Engineer: The target is a leucine-rich repeat domain-containing protein from Streptomyces.

Target sequence: MIDQASVDLGTVVRHQELTRLYVGSCRRVSGLEALRELPHLTYLSLSDCEGPIDLTPLAGLENLTIHTYLNTPVRGAALFPPERLIRHR

Starting nanobody, numbered sequentially: QVKLQESGGGLVQPGESLTLSCAVSVRVSILNIVGWYRQAPGKQREMVASITKLGRIEYLDSVKGRFTVSRDNTKNTVKLQMNSLKPEDTAIYYCNAIRFSFSEKYDYWGQGTQVTVSS

Analyst: All structures and binding effects here are computed, and none has been tested experimentally.

Engineer: What does N32L/T52H/F102M do to the nanobody?

Analyst: It scores far below the starting design, with no reliable binding pose. Originally, binder Asn32 in CDR1 hydrogen-bonds to target Ser25, Thr52 in CDR2 hydrogen-bonds to target Asp48, and Phe102 in CDR3 rests against target Val12, His15, Leu18 and Leu21. Leucine cannot make the Asn32 side-chain bond and histidine may crowd Asp48, but the blame cannot be divided.

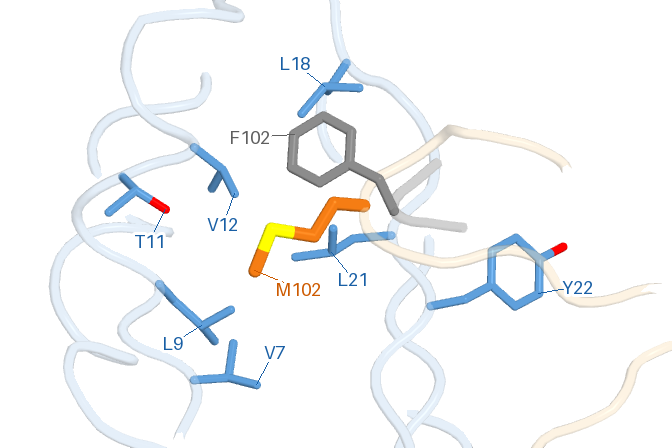
F102M near target Val12, Leu18 and Leu21, with the old side chain gray, the new one orange and target residues blue. Here and below, any dashes link polar atoms that lie close in one sampled model; the text counts only contacts that most of the models share.

Engineer: And S103D/K105P in CDR3?

Analyst: It is predicted to be very harmful, leaving no convincing pose. Binder Ser103 only grazes target Leu18, Arg20 and Tyr22, while Lys105 lies against Tyr22. Proline removes that long side chain and restricts the backbone, though the new aspartate could also be responsible.

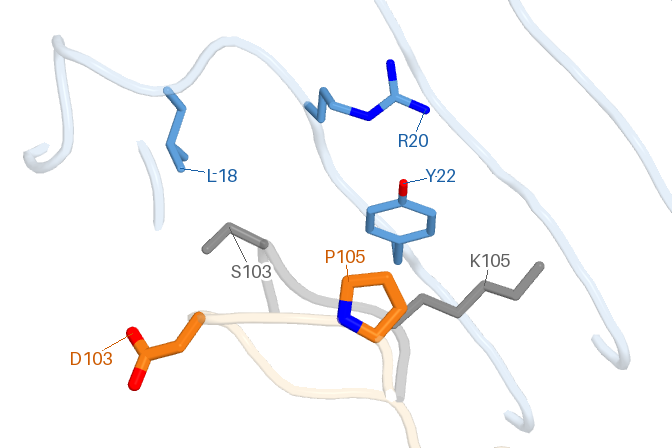
S103D/K105P laid onto the earlier pose, near target Leu18, Arg20 and Tyr22.

Engineer: What about E58N in CDR2?

Analyst: It scores level with the starting design, which stays. Binder Glu58 brushes target Leu70 and Asn71, and the shorter, neutral asparagine brushes only Leu70, so little changes.

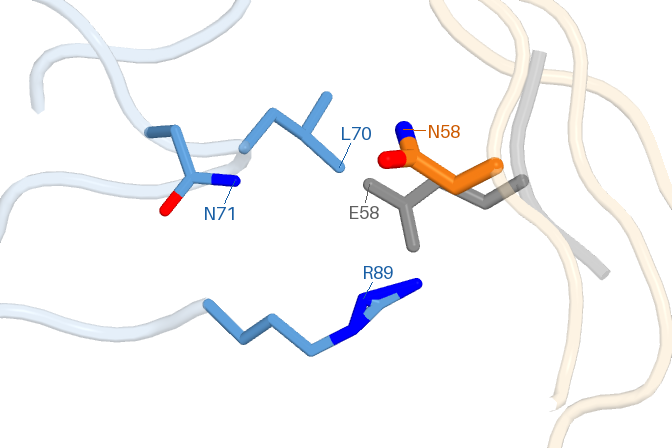
E58N with target Leu70, Asn71 and Arg89.

Engineer: How does F100L/F102M in CDR3 fare?

Analyst: The modelled interaction gets stronger, and this becomes the working design. Binder Leu100 keeps target Tyr22 but gives up Gly24 and Ser47. Met102 loses target Leu21 while retaining Val12, His15, Leu18 and a backbone-to-backbone hydrogen bond with Tyr22. Binder Lys53 also gains a backbone hydrogen bond to target Asp48. Perhaps the more flexible hydrophobic side chains let the loops settle better. F102M is tolerated here, which points suspicion at N32L or T52H in the first candidate.

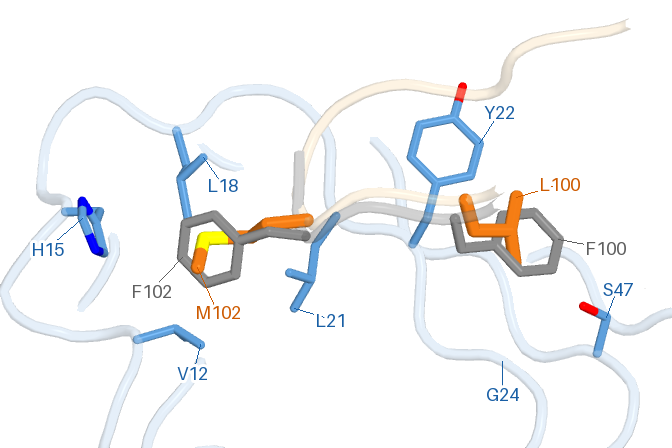
F100L/F102M with target His15, Leu18, Tyr22 and Ser47.

Engineer: What happens with N32W/T52D/L54V?

Analyst: It is predicted to destabilize the complex severely, and no dependable pose emerges. The binder's Asn32 and Thr52 hydrogen bonds are both at stake, as is Leu54's fit against target Ser25, Cys26, Arg27 and Asp48. Tryptophan is bulky, aspartate may repel Asp48, and valine has less reach. Any of these could matter.

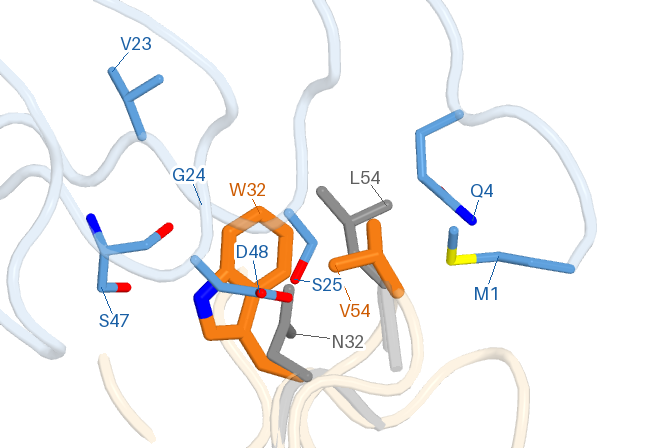
N32W and L54V laid onto the earlier pose, near target Gly24, Ser25 and Asp48.

Engineer: And S103N alone?

Analyst: It scores below the working design. Binder Asn103 skims target Leu18, Arg20 and Tyr22, just as serine does. Elsewhere, binder Arg56 gains a salt bridge to target Asp48, while Lys53 loses its backbone bond there. That exchange may be unfavorable, but the local contacts offer no explanation.

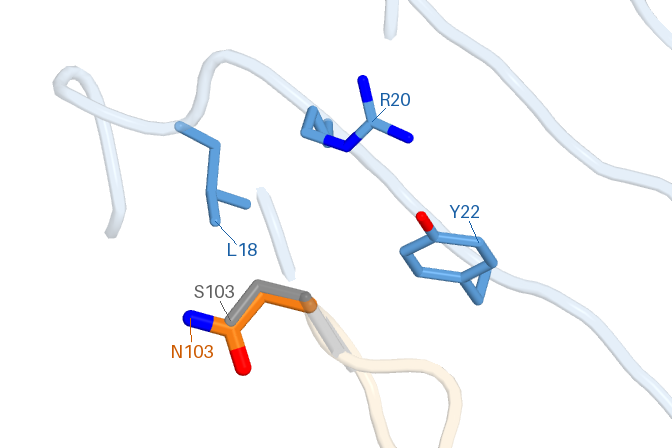
S103N beside target Leu18, Arg20 and Tyr22.

Engineer: What does T52M/S101H/S103V give?

Analyst: A much weaker modelled interaction, without a settled pose. Methionine lacks the hydroxyl that suits binder Thr52 to target Asp48. Binder Ser101 and Ser103 make only glancing contact with target Tyr22, but larger replacements could disturb CDR3, so the cause remains open.

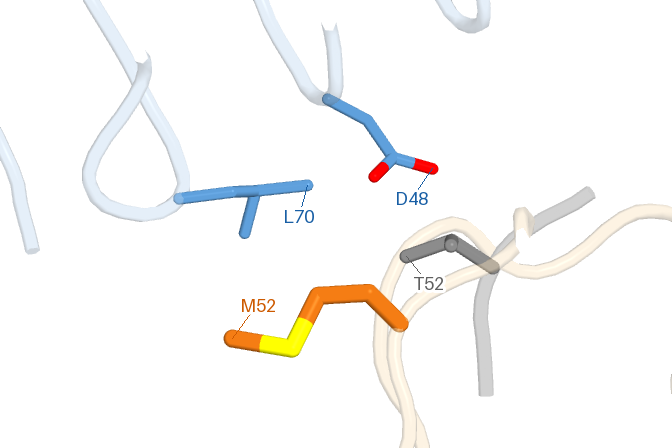
T52M with target Asp48 and Leu70.

Engineer: How about T52R/K53Y in CDR2?

Analyst: The pair is predicted to be very harmful, with no credible pose. Arginine might seem a natural partner for target Asp48, but it may not fit where the compact Thr52 sits. Tyrosine also puts a ring where binder Lys53 lies against target Ser25, so neither mutation can be singled out.

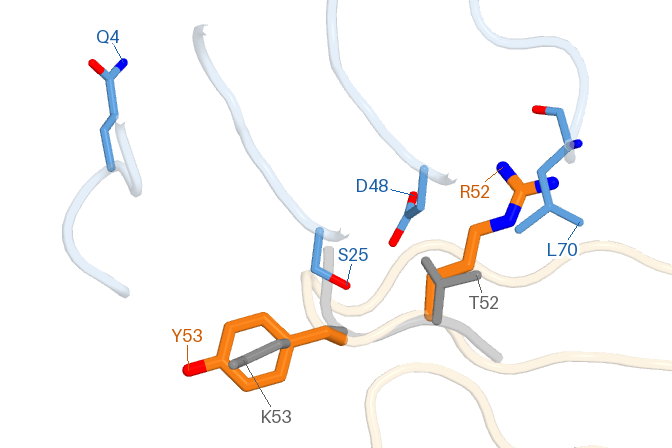
T52R/K53Y near target Ser25, Asp48 and Leu70.

Engineer: And S101G/M102L/K105R in CDR3?

Analyst: These are predicted to be harmless but bring no gain, so the working design stays. Binder Gly101 still grazes target Tyr22, and Arg105 leans on it as lysine does. Leu102 trades target Val12 for Leu21 and keeps the backbone bond to Tyr22, while binder Arg56 gains a salt bridge to target Asp48. Preserving hydrophobicity at 102 and length at 105 seems enough here.

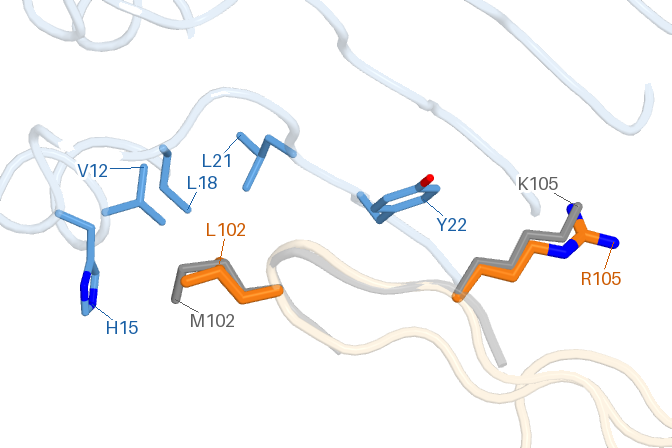
M102L and K105R with target His15, Leu18, Leu21 and Tyr22.

Engineer: What comes of N32S/K53R?

Analyst: It scores far below the working design and finds no reliable pose. Both mutations look conservative, yet both original residues contact target Ser25. Serine may be too short to replace the Asn32 hydrogen bond, or arginine's broad tip may fit poorly in place of Lys53.

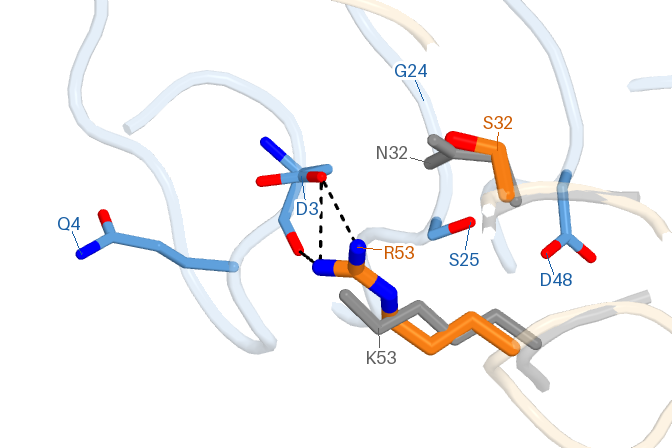
N32S/K53R near target Asp3, Ser25 and Asp48.

Engineer: What does E58N do now that F100L/F102M is present?

Analyst: This time it is predicted to be helpful, and it joins the working design. Binder Glu58 has no consistent target contact in this background, and Asn58 just reaches target Leu70. So faint a contact does not explain the gain, or why the earlier result was neutral.

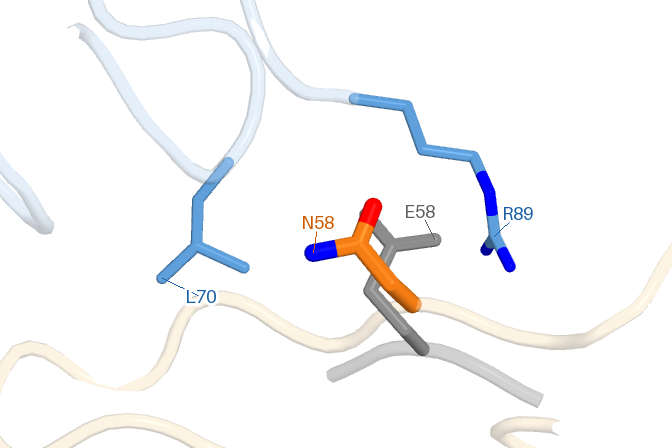
E58N with target Leu70 and Arg89.

Engineer: And N58F at the same position?

Analyst: The modelled interaction is about unchanged, so Asn58 stays. Phenylalanine sits more fully against target Leu70, a sensible hydrophobic pairing, but the extra contact brings no predicted benefit.

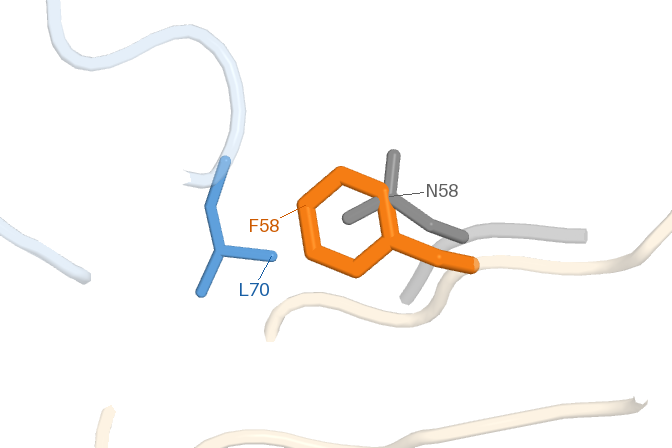
N58F beside target Leu70.

Engineer: How does K53H do?

Analyst: It is predicted to destabilize the complex. Binder His53 keeps the contact with target Ser25 and the backbone bond to Asp48, and even adds packing and a hydrogen bond with target Asp3. Those contacts do not explain the decline. Lysine's flexibility and positive charge together may suit this acidic neighborhood better.

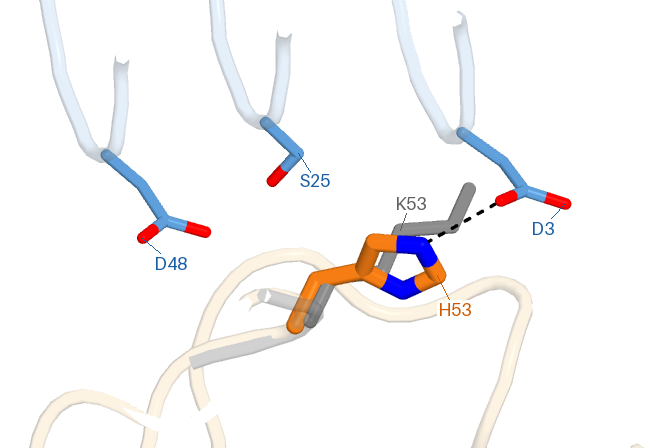
K53H with target Asp3, Ser25 and Asp48.

Engineer: What about I33D/S101G?

Analyst: It scores above the working design and replaces it. In CDR1, Asp33 gives up isoleucine's contact with target Leu70, while Gly101 in CDR3 still barely meets target Tyr22. The contacts do not account for the improvement. Glycine may ease the loop's shape, but neither mutation is tested alone.

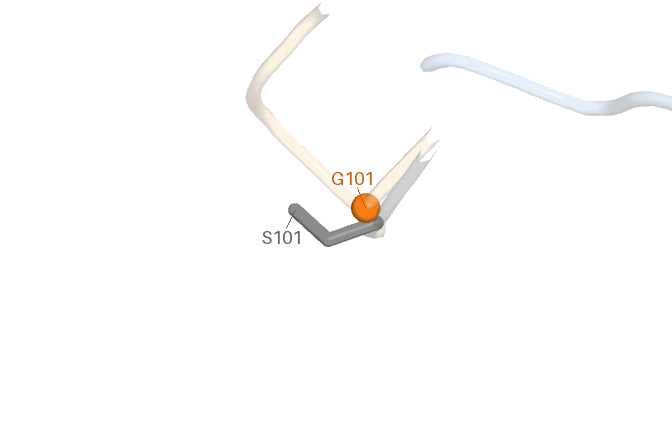
S101G, with no target residue close enough to be drawn.

Engineer: And L31F/R56N/D107E?

Analyst: This candidate is predicted to stabilize the complex and becomes the working design. In CDR2, Arg56's salt bridge to target Asp48 gives way to a hydrogen bond from Asn56, which also lies against target Asn71. Target Arg89 gains a backbone hydrogen bond with binder Tyr59 and a salt bridge with framework Asp61, although the like-charged binder Lys64 comes close too. Positions 31 and 107 have no steady target contact before or after. The shorter residue at 56 may let this flank approach more closely, but the credit belongs to the set.

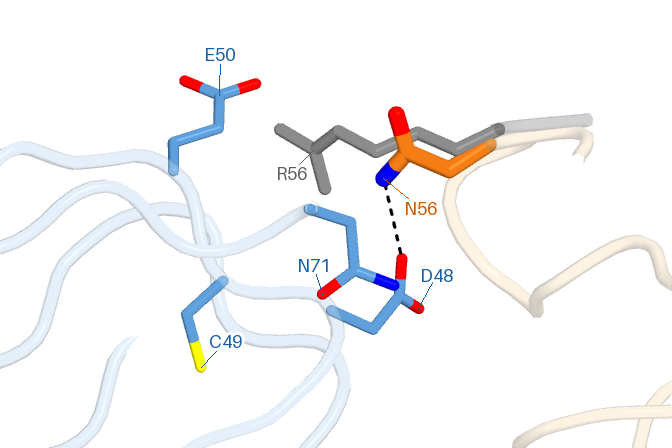
R56N with target Asp48, Glu50 and Asn71.

Engineer: What is the result for K53Q/E104F?

Analyst: The modelled interaction gets far weaker, with no trustworthy pose. Glutamine removes binder Lys53's charge next to target Ser25 and Asp48. Phenylalanine replaces the binder's charged Glu104, which only brushes target Tyr22, with a large hydrophobic ring. Either could be at fault.

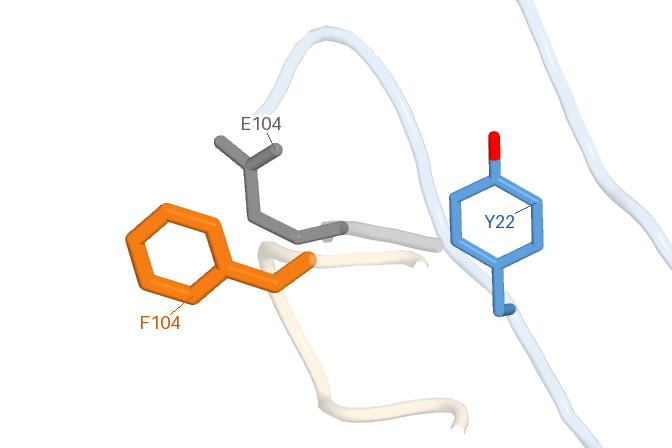
E104F laid onto the earlier pose, beside target Tyr22.

Engineer: And K53D?

Analyst: It is predicted to be very harmful on its own, leaving no clear pose. Aspartate shortens the side chain lying against target Ser25 and brings negative charge near Asp48. Charge may not be the whole story, since the candidate carrying arginine also scores far below, albeit alongside N32S. Lysine's slender shape probably matters too.

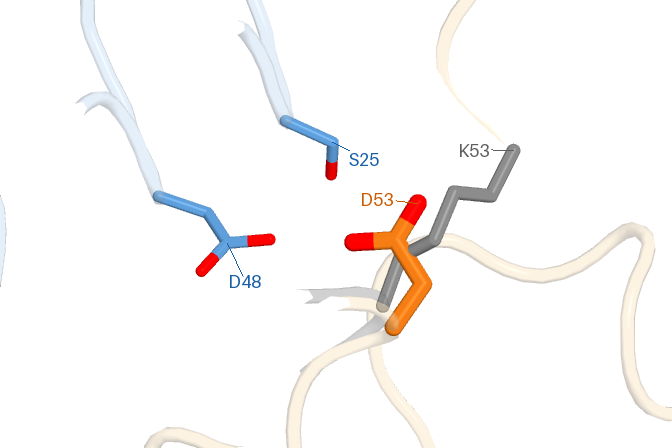
K53D laid onto the earlier pose, near target Ser25 and Asp48.

Engineer: Which design is best overall?

Analyst: The one carrying L31F/I33D/R56N/E58N/F100L/S101G/F102M/D107E. It scores far above the starting design, and its modelled interface is well defined.

Final sequence: QVKLQESGGGLVQPGESLTLSCAVSVRVSIFNDVGWYRQAPGKQREMVASITKLGNINYLDSVKGRFTVSRDNTKNTVKLQMNSLKPEDTAIYYCNAIRLGMSEKYEYWGQGTQVTVSS

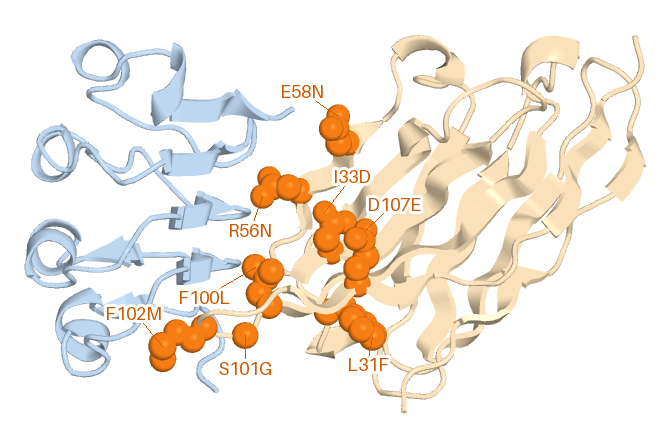
The whole final complex, with the target pale blue, the binder pale orange and side chains that differ from the start as orange spheres.

Engineer: What does this target want from a binder?

Analyst: Around target Ser25 and Asp48, the predictions favor compact hydrogen-bonding residues, namely binder Asn32, Thr52 and Asn56, alongside Lys53 and Leu54, which contribute both packing and backbone bonds. At target His15, Leu18 and Tyr22, they favor hydrophobic side chains at binder 100 and 102, a backbone bond from 102 to Tyr22, and a long lysine or arginine at 105. Small residues suit 101 and 103. Binder Tyr59 and the acidic Asp61 extend the interface to target Arg89, while extra packing on target Leu70 appears dispensable.

The predictions argue most directly against replacing Lys53 or putting asparagine at 103. Every candidate that changes Asn32, Thr52 or Leu54, or places proline at 105, also scores far below its working design, so those changes are best avoided, though each comes with other mutations.